# Reshaping a minibinder, substitution by substitution

Our target is a sensor domain-containing protein from Streptosporangiaceae.

Target sequence: MISVTLSLLLALSPATAIEIPKNFLISERDARRHLSPADAEEQGHEISDKLTKPLELNPCGHRRAVDRDRAAIRTITHWTSAPGYSSEQLVIYKGPRAAHSAFTGLRAEVKRCARKGDPSEPRIKIRWRTSKATAGDESIGMGYQTWQDGSVNETITGIVARRGSALMIYTTTEGIYDPGRLTKNARKMAIKVCKLPGVC

Starting binder sequence: MSIREFVRRASRRPEVHRSEKGWLVIDVEAEDPEAFASAFARDVGPEIMAARLSPDGDELFVLFRSRSGQLGVLRARRRR

Every structure and binding outcome here is a computational prediction, and none comes from an experiment.

## Round 1: Q70R

We begin with Q70R, and the variant is predicted to bind more weakly than the starting design. A neutral glutamine in the binder's fifth strand becomes a longer, positively charged arginine. Neither design settles into a reliable position on the target, so we have no contacts to explain the loss. The starting design remains our parent, the one we build on.

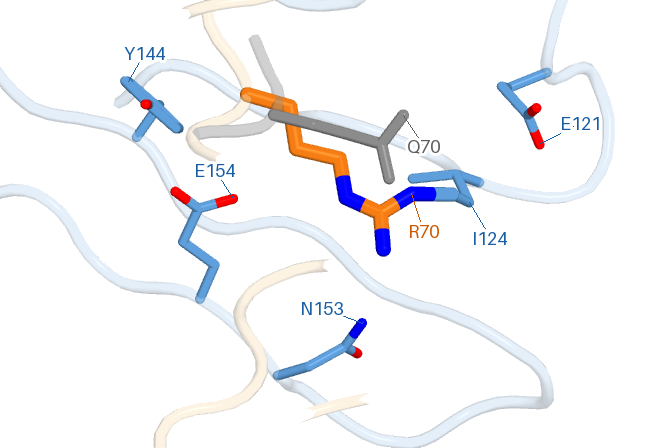
Q70R, with the old side chain in gray, the new one in orange, and target residues including Glu121, Tyr144 and Glu154 in blue. Throughout, dashed lines are the polar contacts of just the one model drawn; the text goes by what most predictions agree on, which may be fewer bonds.

## Round 2: E47F, I48L, L71A

With E47F, I48L and L71A together, predicted affinity decreases. A binder loop trades an acid for an aromatic ring and an isoleucine for its isomer, while the fifth strand loses most of a leucine side chain. The docking is still uncertain, and we cannot tell which substitution is responsible.

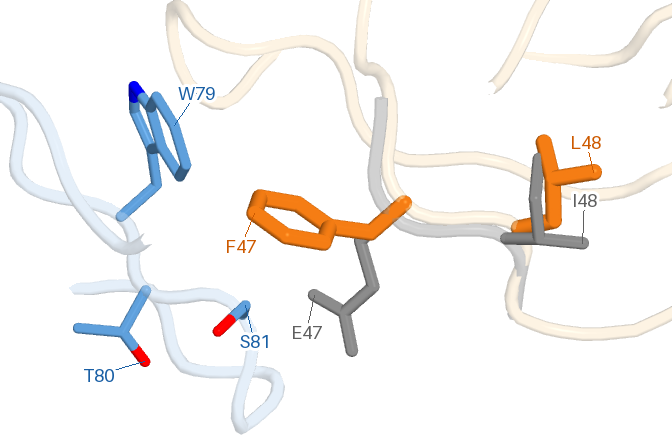
E47F and I48L beside target Trp79, Thr80 and Ser81, with the parent overlaid on the variant's pose.

## Round 3: R18E, F40L

Next come R18E and F40L, a pair predicted to weaken binding. One reverses a charge in the binder's first strand, and the other removes an aromatic ring from its second helix. Without a dependable model of either complex, the cause stays open, and we keep the parent.

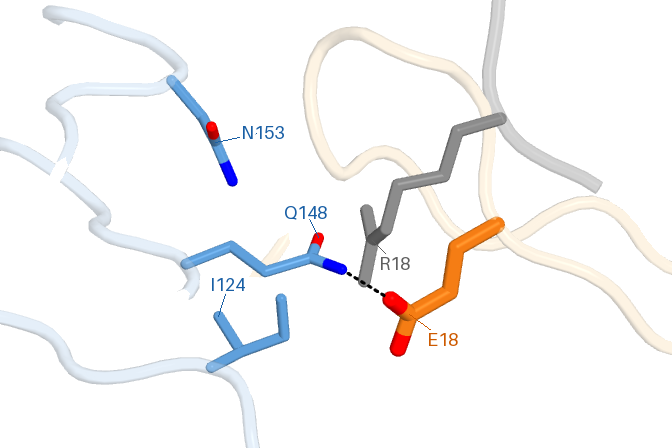
R18E with target Ile124, Gln148 and Asn153.

## Round 4: W23M, E47W, R65N

The combination of W23M, E47W and R65N is also predicted to bind more weakly. The binder gives up a tryptophan in its second strand, acquires one in a loop, and loses a positive charge from its fourth strand. Again the placement is too uncertain to interpret, and nothing carries forward.

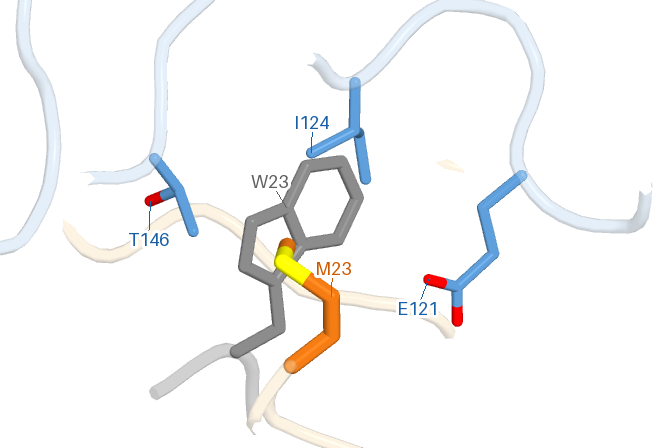
W23M near target Glu121, Ile124 and Thr146, with the parent overlaid on the variant's pose.

## Round 5: V25M, F61M

Now take V25M and F61M: predicted affinity increases, and for the first time we have a complex we can read. Binder Met61, in the fourth strand, rests against target Trp79. Binder Met25, in the second strand, makes no lasting contact with the target.

Methionine is hydrophobic like phenylalanine but more flexible, so it may fit around the tryptophan ring more easily. Still, the substitutions arrive together, and either could contribute. Both go into the new parent.

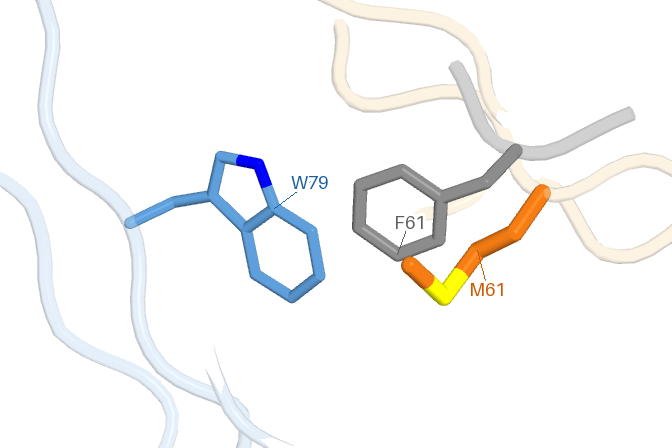
F61M beside target Trp79.

## Round 6: M61Q, R65M, S66T

M61Q, R65M and S66T, all in the binder's fourth strand, lower the predicted affinity. Consider what these positions do in the parent. Binder Met61 lies against target Trp79, binder Arg65 forms a salt bridge with target Glu56 and a hydrogen bond to target Tyr85, and binder Ser66 hydrogen-bonds to target Asp118.

The variant has no well-defined placement. A polar amide may suit the tryptophan less well, and methionine cannot form arginine's salt bridge, but this round cannot separate the three effects. The parent stays.

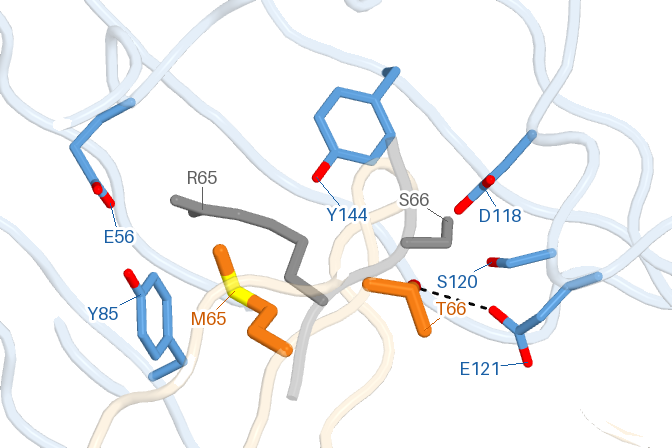
R65M and S66T with target Glu56, Tyr85 and Asp118 among the surrounding residues.

## Round 7: R4A, L71Q

The variant carrying R4A and L71Q is predicted to bind far more weakly, and we set it aside. In the parent, Arg4 of the first helix has no consistent partner on the target, whereas binder Leu71 sits against target Tyr85. After the substitutions, the docking becomes unreliable. A polar glutamine plausibly spoils that hydrophobic contact, although an indirect effect of R4A remains possible.

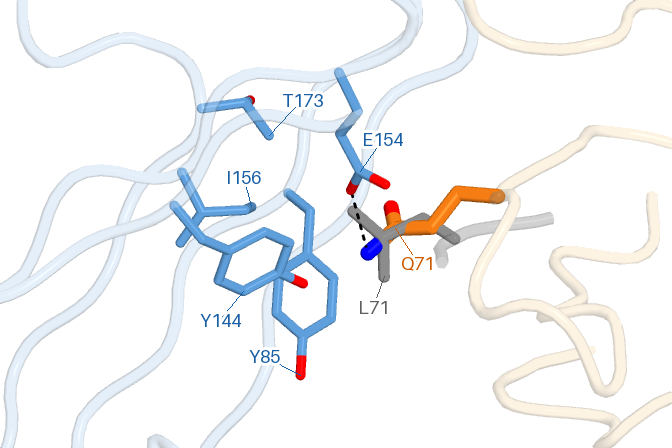
L71Q among target Tyr85, Tyr144, Glu154, Ile156 and Thr173.

## Round 8: M61I, L71P

When M61I is paired with L71P, predicted affinity decreases sharply. These binder positions meet target Trp79 and Tyr85, respectively, in the parent, and the variant finds no clear binding mode.

Isoleucine branches close to the backbone and is less adaptable than methionine. Proline lacks the backbone amide hydrogen used in strand pairing and could distort the sheet. Either might account for the loss, and neither is kept.

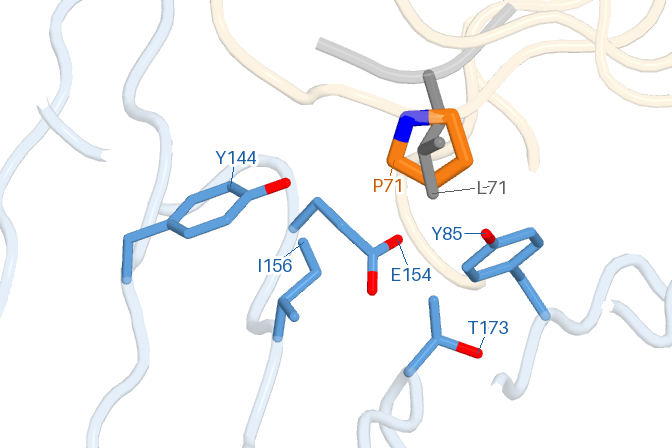
L71P with target Tyr85, Glu154, Ile156 and their neighbors.

## Round 9: M49G

M49G, on its own, gives a design predicted to bind more weakly. The parent's Met49, in the third strand, leans on target Tyr85. Glycine removes that side chain entirely, and the complex becomes ill-defined. Here we know which substitution is responsible, though the reason could be lost packing, a more flexible strand, or both. We keep the methionine.

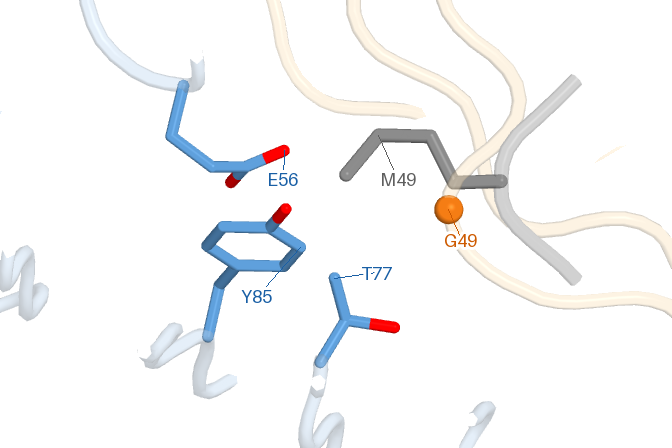
M49G beside target Glu56, Thr77 and Tyr85.

## Round 10: S2Y, W23R, A50H

S2Y, W23R and A50H bring a large decrease in predicted affinity. In the parent, Trp23 spreads across target Pro83, Gly84 and Tyr85 and hydrogen-bonds to target Glu154. Binder Ser2, near the chain's start, contacts target Ser120, while binder Ala50, in the third strand, just grazes target Glu46 and Trp79.

You might expect arginine to suit the nearby glutamate, but it lacks tryptophan's broad nonpolar face. That is a plausible source of the loss, though the two enlarged side chains could also interfere. The variant cannot be placed reliably and is dropped.

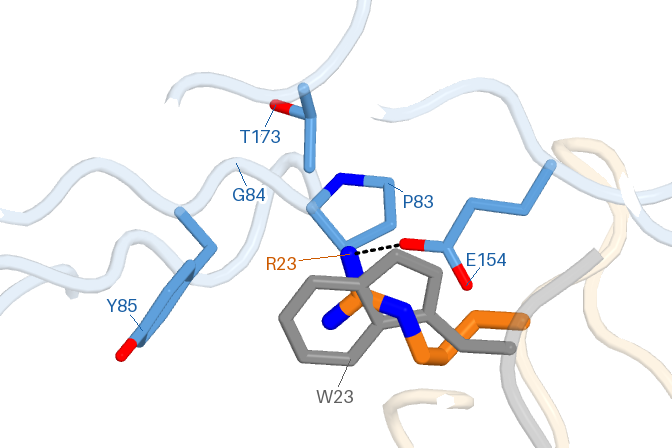
W23R with target Pro83, Gly84, Tyr85, Glu154 and Thr173.

## Round 11: R65E

With R65E alone, the binder is predicted to bind far more weakly. Recall that the parent's Arg65 pairs with target Glu56 and hydrogen-bonds to target Tyr85. Glutamate is shorter, cannot donate that hydrogen bond, and would put one negative charge near another. Attraction probably turns into repulsion, which fits the variant's failure to settle on the target. Arginine stays.

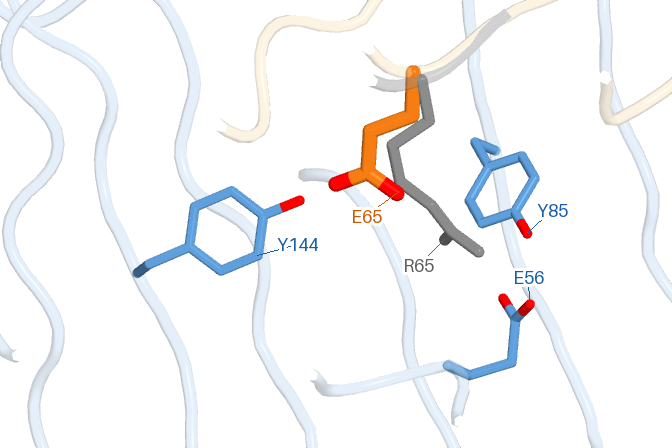
R65E near target Glu56, Tyr85 and Tyr144, with the variant overlaid on the parent's pose.

## Round 12: M1N, I3Y, E47F

M1N, I3Y and E47F leave predicted affinity essentially unchanged. In the parent, Met1 brushes target Ser120, and binder Ile3 meets that serine through packing and a backbone hydrogen bond. Neither replacement holds a target contact.

Binder Glu47 has mixed surroundings: it bridges to target Lys53 and touches target Pro54, but also lies near the like charge of target Glu56. The phenylalanine only skims target Thr80. Because the binder now docks differently, losses and gains may cancel. We stay with the parent.

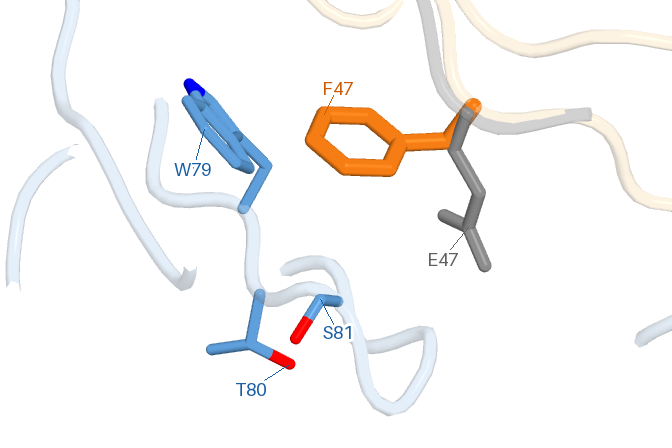
E47F beside target Trp79, Thr80 and Ser81, with the parent overlaid on the variant's pose.

## Round 13: S66T

S66T now appears by itself, and the design is predicted to bind far more tightly. Binder Thr66 keeps serine's hydrogen bond to target Asp118 and adds packing against the same residue. Elsewhere, binder Arg4 gains a salt bridge with target Glu121.

How could a methyl group do so much? Threonine favors strand conformations, so it may steady this segment as well as adding surface. We can also infer that the loss in round 6 involves M61Q, R65M or both. This variant becomes the parent.

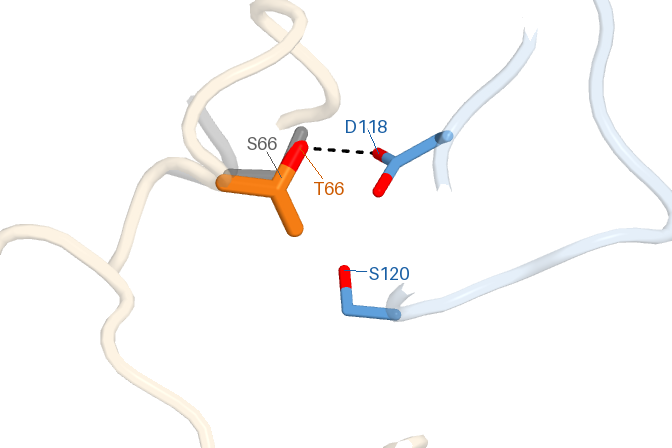
S66T with target Asp118 and Ser120.

## Round 14: A10H, F40L, E59L

With A10H, F40L and E59L, predicted affinity increases greatly. Binder positions 10 and 40, both in helices, make no persistent target contact before or after. In the fourth strand, binder Leu59 now lies against target Glu41, where the old glutamate had no regular partner. Removing a negative charge may ease the approach to this acidic stretch.

The binder also shifts. Its Ser19 reaches target Pro83, its Lys21 forms a salt bridge with target Glu174, and its Trp23 extends to target Thr173, while its Ser2 and Ile3 release target Ser120. E59L offers the most direct explanation, but it is never tested alone. All three substitutions carry forward.

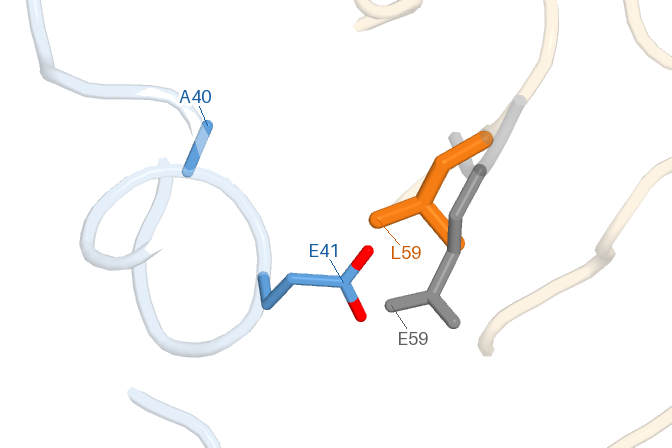
E59L beside target Ala40 and Glu41, with the earlier binder overlaid on the variant's pose.

## Round 15: K21R, W23L, M25V

Combining K21R, W23L and M25V makes predicted binding much weaker. The parent's Lys21 reaches from a loop to target Glu154 and Glu174. Its Trp23 covers target Pro83 through Tyr85, Glu154 and Thr173, and its Met25 by now touches target Ser81 and Pro83.

Arginine preserves the charge, but leucine and valine shrink the packing surface, and leucine cannot supply tryptophan's hydrogen bond to target Glu154. Those two seem the likelier causes, though the variant has no trustworthy docking to confirm it. The parent stands.

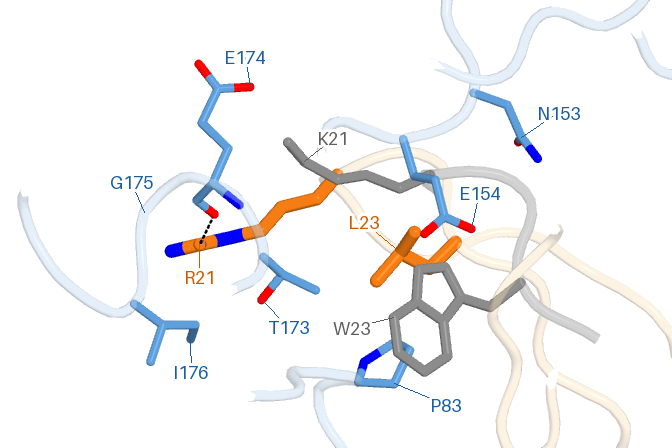
W23L and K21R with target Pro83, Glu154, Thr173, Glu174 and their neighbors.

## Round 16: L63N

The single substitution L63N sends predicted affinity steeply down. Binder Leu63, in the fourth strand, contacts both Trp79 and Tyr85 of the target. Asparagine has a similar branched shape but is polar, and burying its amide without hydrogen-bond partners is costly. The variant loses its defined position, suggesting that this spot needs a hydrophobic side chain. We retain leucine.

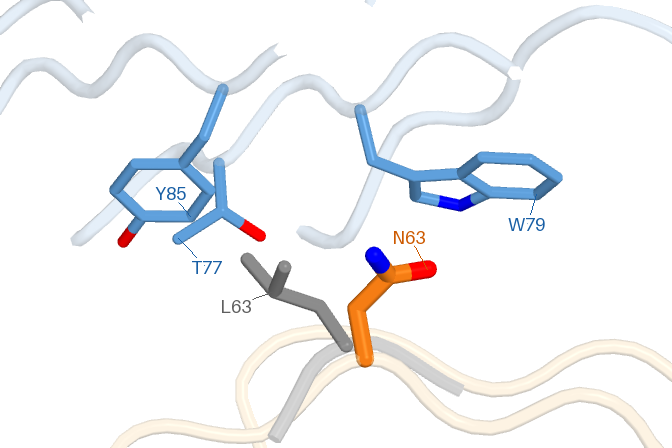
L63N beside target Thr77, Trp79 and Tyr85.

## Round 17: M25V, A35P

M25V with A35P is predicted to bind far more weakly, so neither is adopted. The shorter binder Val25 loses methionine's contacts with target Ser81 and Pro83. Other links go too: binder Lys21 to target Glu174, binder Trp23 to target Thr173, and the backbone of binder Met49 to target Lys53. A new backbone hydrogen bond from binder Gly69 to target Tyr144 apparently does not compensate.

Methionine's reach may therefore matter. However, although binder position 35 stays off the target, a proline there could disturb the second helix.

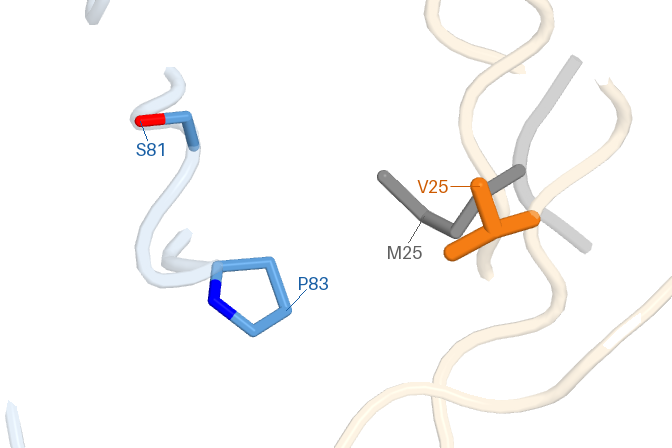
M25V with target Ser81 and Pro83.

## Round 18: S19A, M61F

For S19A and M61F, predicted affinity decreases markedly. Binder Ala19, in the first strand, loses serine's contact with target Pro83. The parent's Met61 nestles among target Glu42, Gln43, Trp79, Thr80 and Ser81, whereas phenylalanine retains only the tryptophan.

The binder shifts, gaining salt bridges from its Arg4 and Arg65 to target Glu121 and Glu56, but loosening its hold on target Ser81, Thr173 and Glu174. As in round 5, flexible methionine seems to fit better than a rigid ring, though neither round isolates that exchange. We keep the parent.

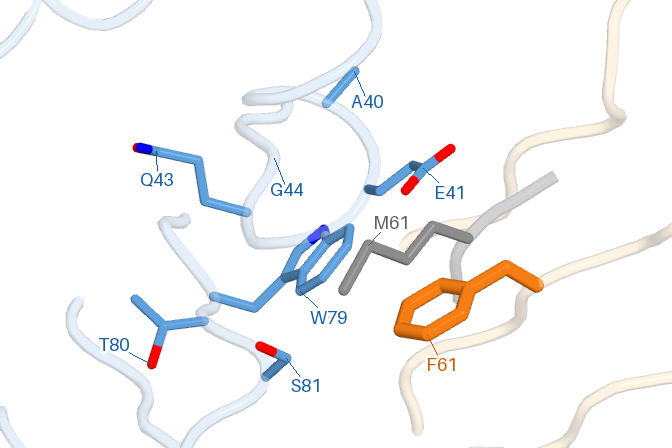
M61F with target Gln43, Trp79, Thr80, Ser81 and their neighbors.

## The resulting design

The best design is the one from round 14, predicted to bind far more tightly than the start. It carries A10H, V25M, F40L, E59L, F61M and S66T.

Final binder sequence: MSIREFVRRHSRRPEVHRSEKGWLMIDVEAEDPEAFASALARDVGPEIMAARLSPDGDLLMVLFRTRSGQLGVLRARRRR

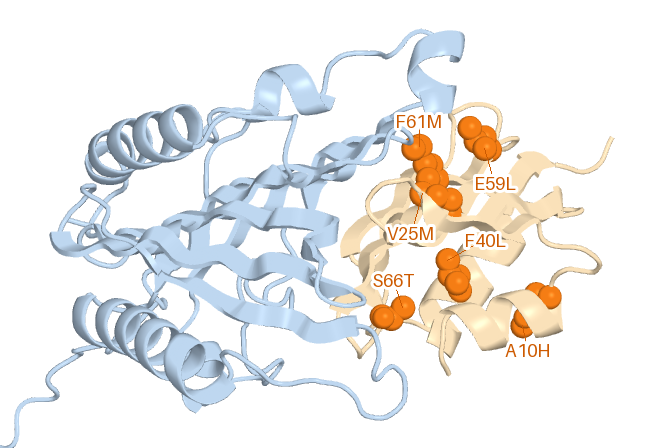
The whole final complex, with the target in pale blue, the binder in pale orange, and side chains that differ from the start as orange spheres.

## What this target wants from a binder

First, the predictions favor a hydrophobic sheet face over target Trp79 and Tyr85. On the binder, Leu63 touches both rings, Met49 and Leu71 cover the tyrosine, and Val73 and the flexible Met61 meet the tryptophan. Single substitutions support binder positions 49 and 63 most directly.

Second, they favor long or broad side chains around target Pro83: methionine at binder position 25, and tryptophan at 23, where it also hydrogen-bonds to target Glu154. This evidence comes from combined substitutions.

Third, they favor positive charges and hydrogen-bond donors around the acidic rim. Binder Lys21 pairs with target Glu154 and Glu174, binder Arg67 with target Asp118, and binder Arg77 with target Glu41, which the binder's uncharged Leu59 also touches. Arginine is preferred at binder position 65, where it ends up hydrogen-bonded to target Tyr144. Threonine at binder position 66 gives the one isolated gain, although its contact with target Asp118 is not evident in the final complex.

As for what to avoid, the predictions argue against polar residues or glycine in the hydrophobic center and against a negative charge at binder position 65. More tentatively, they disfavor smaller side chains at binder positions 23 and 25, a rigid ring at 61, and proline within the binder's strands or helices.